# Editing a nanobody against a sigma-70 region 2 domain protein

The target is an RNA polymerase sigma-70 region 2 domain-containing protein from an Actinomycetes bacterium.

Target sequence, possibly a single domain: MPGDRLSATPHRCPGFVTDLVLRCADGEEEALGRLVDLFLPWVLGVVGEASSLMTDALAVEAFGRMWREAPGFDPKLGGAVAWVLEQARLTRVDTLRRGGLRSATAGD

Starting nanobody binder, numbered sequentially: EVQLVESGGGLVQAGESLRLSCAASGSIQNAPIVGWYRQPPGKQREGVAAIGDDNDTAYAESVKGRFAISKANAKNTVYLQMNSLRPEDTAVYYCKVFRGISIYWGQGTQVTVSS

Predicted complex (target, then binder):
């Protein structure tokens, strides 16, 4: 279970971002806030562009995705920085599909 | 306070390479993220590459396989090796270091890739 790694002795002082993602997986809302502080400019760059009407909402969705998906993060399978940025990329992809439909209705 | 000085930009032809350097006035070994961002003409700033304090790396999709970020902790320097450059890589490139609650930016270095 992913939680078992989080409840045991920290594995050799995981990197700062790895620690934040693991703490998100444990339900620590403060860790998500720290991810926002670290990654907001990057996430805005990934999700923003043509339709800036929704750029802040897209960033919120990206961090929401990180929160929801953190329990599935496994540091043995990949690095935390890469994982965080992949969540932002996936949010853009998913939101562009939905946003095309929702943008046609003017974001109502 | 950390000061950052980017260098290595310039005018190159498509397909050529450049190596950007970012010299930091203080230690970057434990900085949670050190990264490169760019602002193309008329566009928003976008992330290019990042490296964490445990040396994991991440890249924008548009540069994967072409760009490589690295750091030399003994020199407090971050590098961005840019290969197979394209006209769309034209931008001002910025180094960024996160330290605690503080965010530090360099002044930027211009990269121009002509076709």
């Amino acid at each position: 279970m992913p939680g078992d790694r989080l409840s045991a002795t920290p594995h050799r002082c995981p990197g700062f971002v790895t620690d934040l993602v693991l703490r998100c997986a444990d339900g620590e809302e403060e860790a998500l806030g720290r991810l926002v502080d670290l990654f907001l400019p990057w996430v805005l760059g990934v999700v923003g562009e043509a339709s800036s009407l929704m750029t802040d909402a897209l960033a919120v969705e990206a961090f929401g995705r990180m929160w929801r998906e953190a329990p599935g993060f496994d540091p043995k399978l990949g690095g935390a920085v890469a994982w965080v940025l992949e969540q932002a990329r996936l949010t853009r992809v998913d939101t562009l599909r939905r946003g095309g439909l929702r943008s046609a209705t003017a974001g109502d | 306070e950390v000061q950052l000085v980017e260098s290595g930009g310039g005018l190159v032809q498509a397909g050529e390479s450049l190596r950007l350097s970012c010299a930091a006035s203080g230690s970057i070994q434990n900085a949670p993220i050190v990264g490169w961002y760019r602002q193309p003409p008329g566009k928003q700033r976008e992330g290019v590459a990042a490296i964490g304090d445990d040396n994991d790396t991440a890249y924008a999709e548009s540069v994967k396989g072409r760009f490589a970020i690295s750091k030399a902790n003994a020199k407090n320097t971050v590098y961005l090796q840019m290969n197979s450059l394209r006209p769309e890589d034209t931008a001002v490139y910025y180094c960024k270091v996160f330290r605690g609650i503080s965010i530090y930016w360099g002044q930027g270095t211009q990269v121009t890739v002509s076709s």

All structures and binding effects here come from computation, not measurement.

## Design 1

Problem: The starting binder is the running best. What does I33R in its CDR1 do?

Solution: The edit is computed to be unfavorable and is dropped. I33 rests against the target's V17, L38 and F39, whereas the arginine variant has no reliable pose. A charged side chain probably suits this hydrophobic patch poorly.

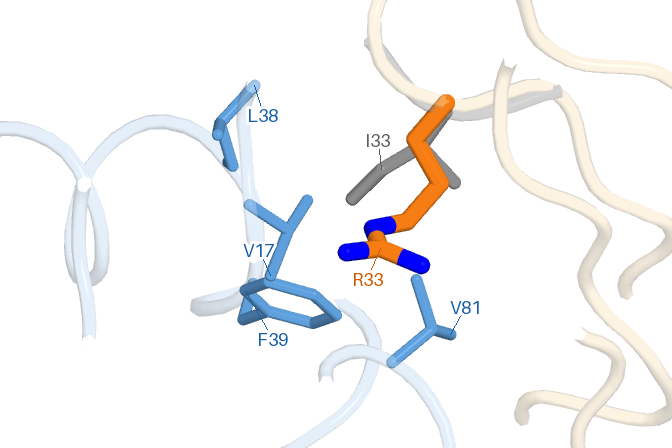
I33R, laid onto the earlier pose near target V17, L38 and F39, with the old side chain gray, the new orange and target residues blue. Only one of the repeated predictions is pictured each time, with dashes for its possible hydrogen bonds; the text goes by what most predictions agree on, which may be fewer bonds.

## Design 2

Problem: How does the starting binder fare with D56E and A58T in CDR2?

Solution: It comes out behind in the prediction, so neither edit stays. Originally, D56 hydrogen-bonds to the target backbone at A80 and V81, while A58 touches target V81, A82 and L85. Both replacements are bulkier and might crowd this spot, but the new pose is too uncertain to tell.

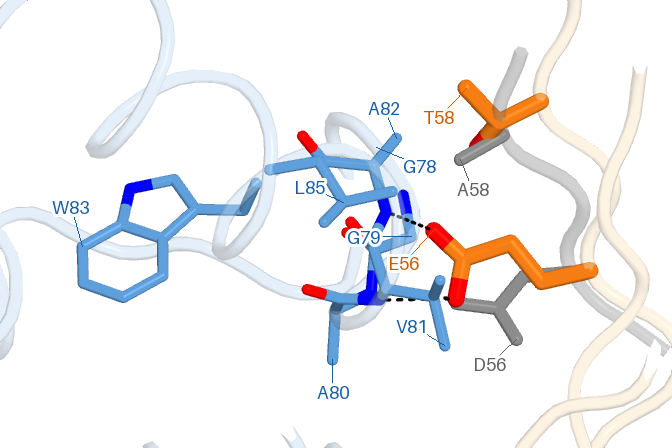
D56E and A58T near target G79, A80, V81, A82 and L85.

## Design 3

Problem: What if D56E is paired with P32N in CDR1?

Solution: The prediction is about level, and the running best stands. The longer E56 extends its backbone hydrogen bonding to target A82. However, N32 keeps only target F16, where proline also touches L38, and the binder's E61 loses its salt bridge to target R89. Gains and losses may cancel.

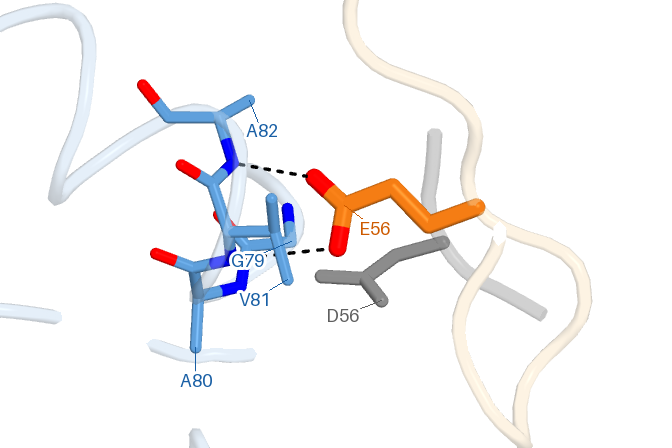
D56E beside target G79, A80, V81 and A82.

## Design 4

Problem: What happens when A58T accompanies I101D in CDR3?

Solution: The pair is computed to be unfavorable and is discarded. A58 lies against target V81, A82 and L85, I101 has no lasting contact, and the variant cannot be placed reliably. Sharing A58T with design 2 hints that threonine fits the starting binder poorly, without proving it.

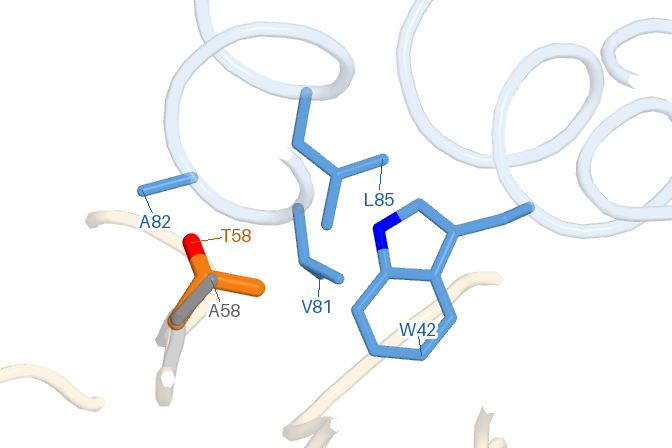
A58T near target W42, V81, A82 and L85.

## Design 5

Problem: How do P32N and I33L in CDR1 combine with G52F in CDR2?

Solution: This design comes out far ahead in the prediction and becomes the running best. G52 only grazes target V81, but F52 lies against V17, F39 and V81. L33 merely brushes target L38, and N32 keeps F16. The pose shifts: binder A58 gains target W42 and binder F98 gains F16, while D56 loses its backbone hydrogen bonds. The new ring plausibly takes over the hydrophobic patch from I33, though no edit is isolated.

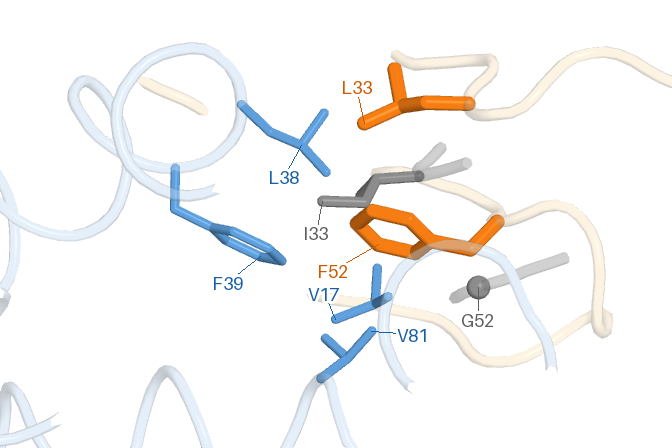
G52F and I33L near target V17, L38, F39 and V81.

## Design 6

Problem: What follows from F52V and D54S in CDR2, with F98G in CDR3?

Solution: The set is computed to be strongly unfavorable and is not kept. In the running best, F52 covers target V17, F39 and V81, D54 meets G15, and F98 meets F16 and L38. Removing both rings probably strips away too much hydrophobic surface, although no dependable pose is available to show it.

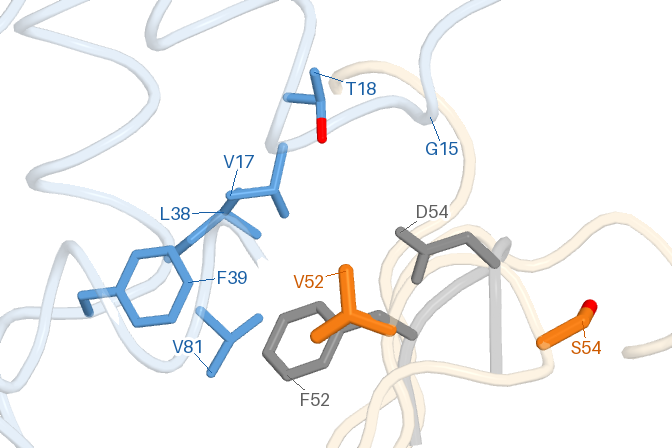
F52V and D54S near target G15, V17, F39 and V81.

## Design 7

Problem: How does the binder respond to D56M and T57L in CDR2, plus K96T in CDR3?

Solution: It comes out far behind in the prediction, and the edits are dropped. The pose moves, with M56 meeting target V46 and E49 instead of V81. Binder positions 57 and 96 lose their light contacts with target V81 and L38. Binder Y37 gains a hydrogen bond to the target's L38 backbone, apparently too little compensation.

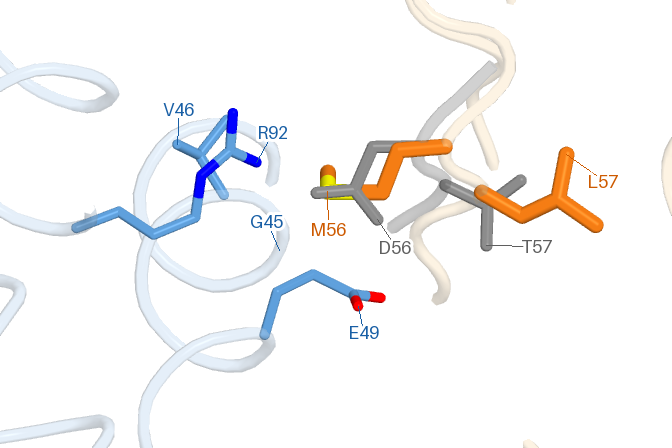
D56M and T57L near target V46 and E49, with the old binder laid onto the new pose.

## Design 8

Problem: What is the effect of D53S and D56S in CDR2?

Solution: The effect is computed to be strongly unfavorable, so both aspartates stay. D53 touches target G15 and F16 and hydrogen-bonds to the F16 backbone, while D56 touches V81. Serine is shorter and uncharged and may not hold these contacts, but the variant's placement is uncertain.

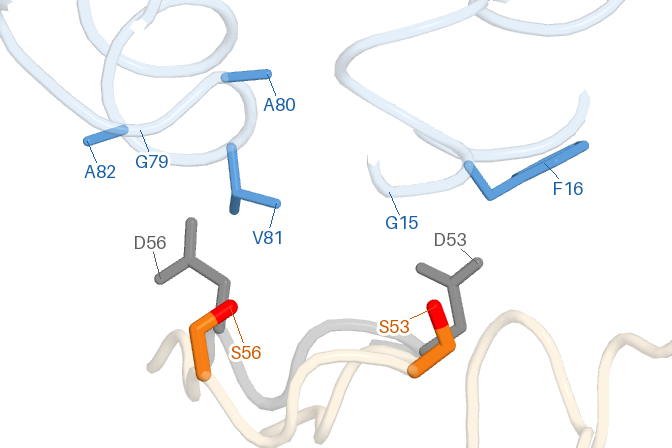
D53S and D56S, laid onto the earlier pose near target G15, F16 and V81.

## Design 9

Problem: Where do D56V and K96R leave the binder?

Solution: They leave it behind in the prediction and are set aside. V56 keeps the contact with target V81. R96 hydrogen-bonds to the backbone of target D37 and L38, where lysine only grazes L38, while binder D53 loses target G15. These mixed changes do not clearly explain the decline.

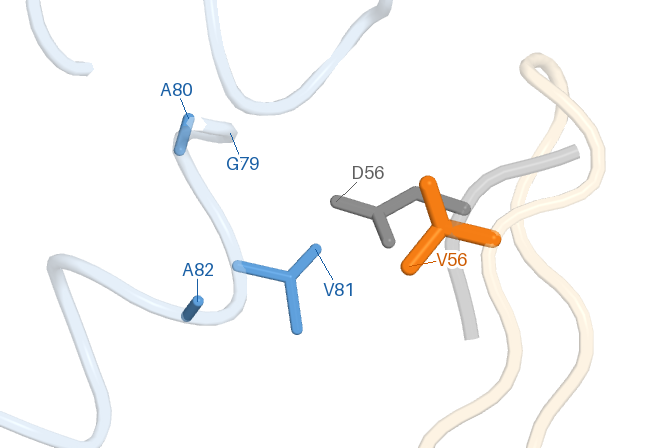
D56V beside target G79, A80, V81 and A82.

## Design 10

Problem: What does N32F do on its own?

Solution: This edit is computed to be strongly unfavorable, and N32 remains. Both side chains touch target F16, so the contacts do not account for the loss. A bulky ring may be harder to accommodate here than the compact proline or asparagine.

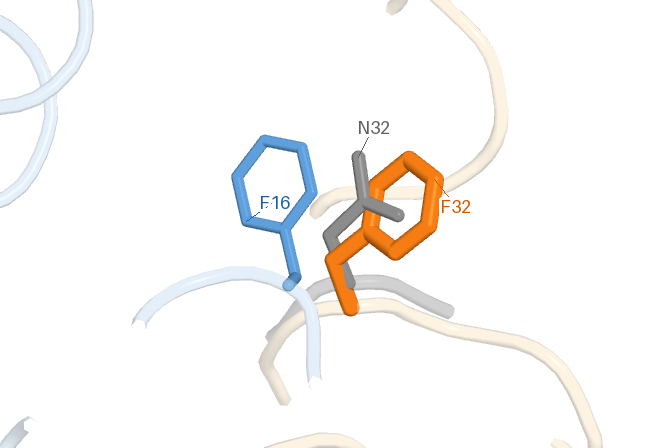
N32F beside target F16.

## Design 11

Problem: How do L33S, D53A and A58M perform together?

Solution: They come out far behind in the prediction, with none retained. Beforehand, L33 brushes target L38, D53 hydrogen-bonds to the F16 backbone, and A58 touches W42. Afterwards, no pose is trustworthy. Alanine's side chain cannot make that hydrogen bond, which is one possible cause.

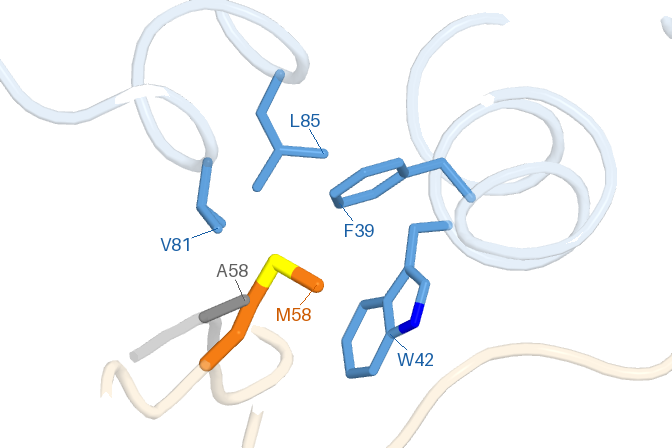
A58M near target F39, W42, V81 and L85.

## Design 12

Problem: What do D56E and A58T do when applied to design 5?

Solution: Here the pair is computed to be favorable, giving a new running best. D56 only touches target V81, whereas E56 also meets G79 and hydrogen-bonds to the backbone of A80, V81 and A82. Its longer carboxylate probably reaches backbone amides at the start of that helix. T58 adds target V81 and L85 to alanine's W42 contact. The same pair falls behind in design 2, so its value seems to depend on the edits from design 5.

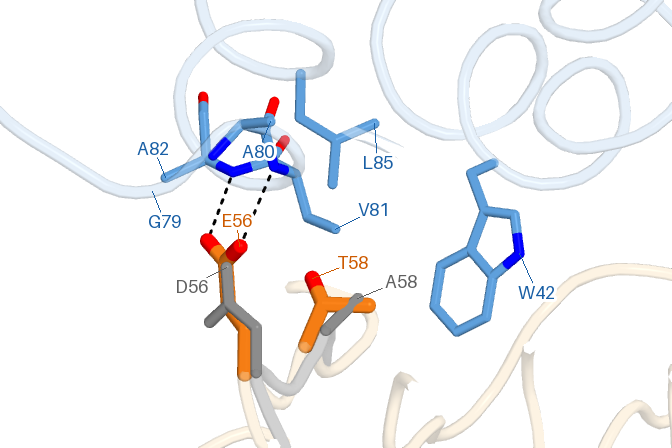
D56E and A58T near target W42, G79, A80, V81, A82 and L85.

## Design 13

Problem: What comes of D53E, T58V and Y59T, all in CDR2?

Solution: The design comes out far behind in the prediction and is dropped. E53 still touches target F16 but loses G15 and the backbone hydrogen bond. Binder D54 also loses G15, and E56 loses G79 and its bond to A80. V58 keeps threonine's contacts, and position 59 still skims target W42. The longer acid at 53 may unsettle the loop.

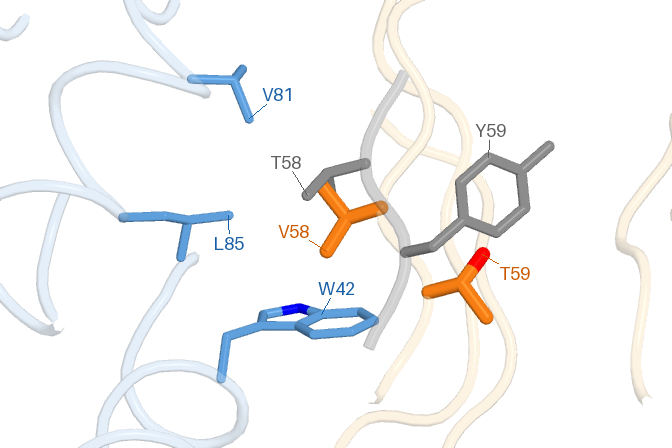
T58V and Y59T near target W42, V81 and L85.

## Design 14

Problem: How does the running best take F52G and T58I?

Solution: The combination is computed to be strongly unfavorable and is discarded. G52 gives up the ring's contacts with target V17, F39 and V81. I58 additionally reaches F39, and binder G100 gains a backbone hydrogen bond to target R34, but neither seems to replace the missing ring.

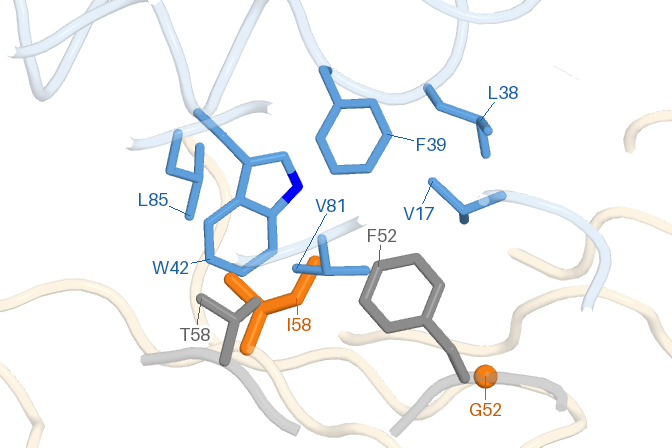
T58I and F52G near target V17, F39, W42, V81 and L85.

## Design 15

Problem: What results from N32Y with T58F?

Solution: The variant comes out far behind in the prediction, leaving the running best unchanged. N32 meets target F16 and T58 sits against W42, V81 and L85, but the variant has no reliable placement. Either ring may be too large, and design 10 already suggests this for position 32.

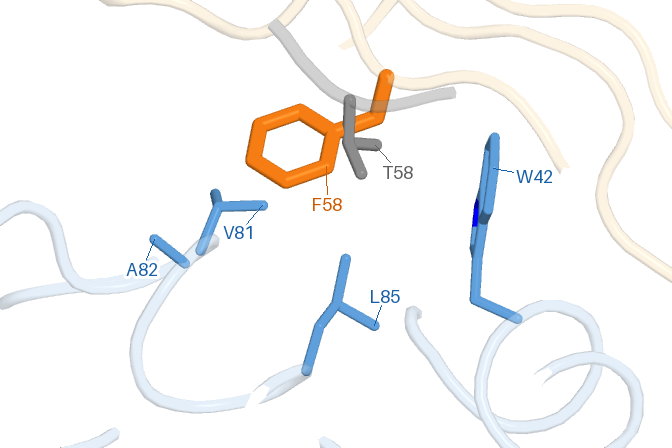
T58F near target W42, V81, A82 and L85.

## Design 16

Problem: What do Y59R in CDR2 and K96R in CDR3 do?

Solution: Together they are computed to be strongly unfavorable, and neither is kept. R59 skims target W42 as tyrosine does, and R96 again bonds to the backbone of target D37 and L38. Binder F98 gains target R34, while binder D54 loses G15. The contacts leave so large a loss unexplained.

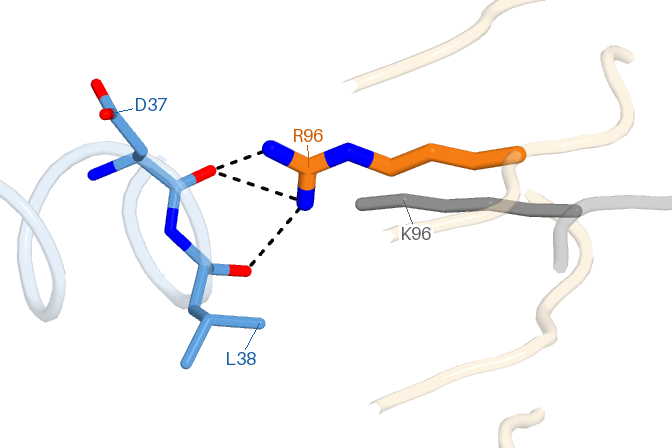
K96R beside target D37 and L38.

## Design 17

Problem: What does F98L in CDR3 do alone?

Solution: It comes out ahead in the prediction and becomes the running best. Leucine touches target F16 just as phenylalanine does, so no new contact explains the gain. The smaller hydrophobic side chain may simply fit more easily.

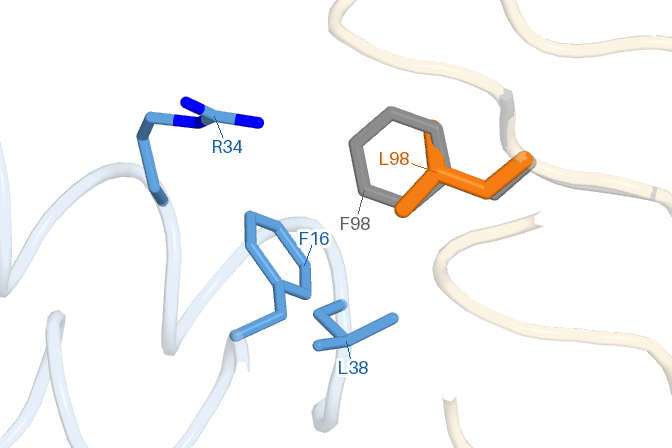
F98L near target F16, R34 and L38.

## Design 18

Problem: How do N30S and N32Y in CDR1 fare with F52Y in CDR2?

Solution: The trio is computed to be strongly unfavorable and is dropped. Position 30 stays without lasting contact, Y32 keeps target F16, and Y52 keeps V17, F39 and V81. Contacts offer no explanation, but a ring at 32 or a hydroxyl in the hydrophobic patch could be costly.

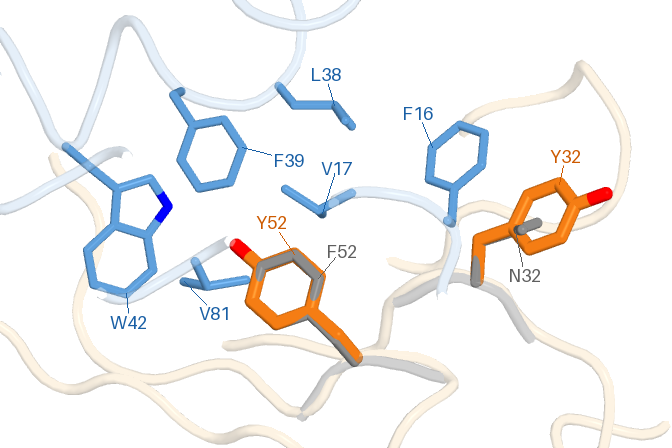
F52Y and N32Y near target F16, V17, F39 and V81.

## What this target wants

Design 17 is the overall best, carrying P32N, I33L, G52F, D56E, A58T and F98L. It comes out far ahead of the start in the prediction, with a confidently modelled interface.

Final sequence: EVQLVESGGGLVQAGESLRLSCAASGSIQNANLVGWYRQPPGKQREGVAAIFDDNETTYAESVKGRFAISKANAKNTVYLQMNSLRPEDTAVYYCKVLRGISIYWGQGTQVTVSS

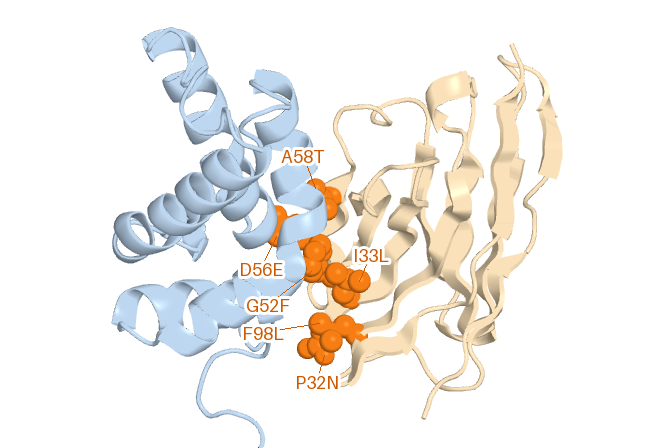
The final complex, with the target pale blue, the binder pale orange and side chains that differ from the start as orange spheres.

The predictions favor a binder whose CDR2 supplies hydrophobic cover and well-placed acids. F52 covers target V17, F39 and V81, D53 bonds to the F16 backbone, and D54 meets G15. With the ring in place, E56 bonds to the target backbone from A80 to A82, and a small T58 fits against W42 and V81.

Around target F16, the predictions favor a compact N32 and an aliphatic L98. The binder's framework completes the interface, with Y37, G47 and A50 engaging target P41 and W42.

The clearest things to avoid are arginine at binder position 33 and phenylalanine at 32, each computed to be unfavorable alone. Replacing F52 or D53, putting larger side chains at 58 and adding K96R also look risky, though each is tested only alongside other edits.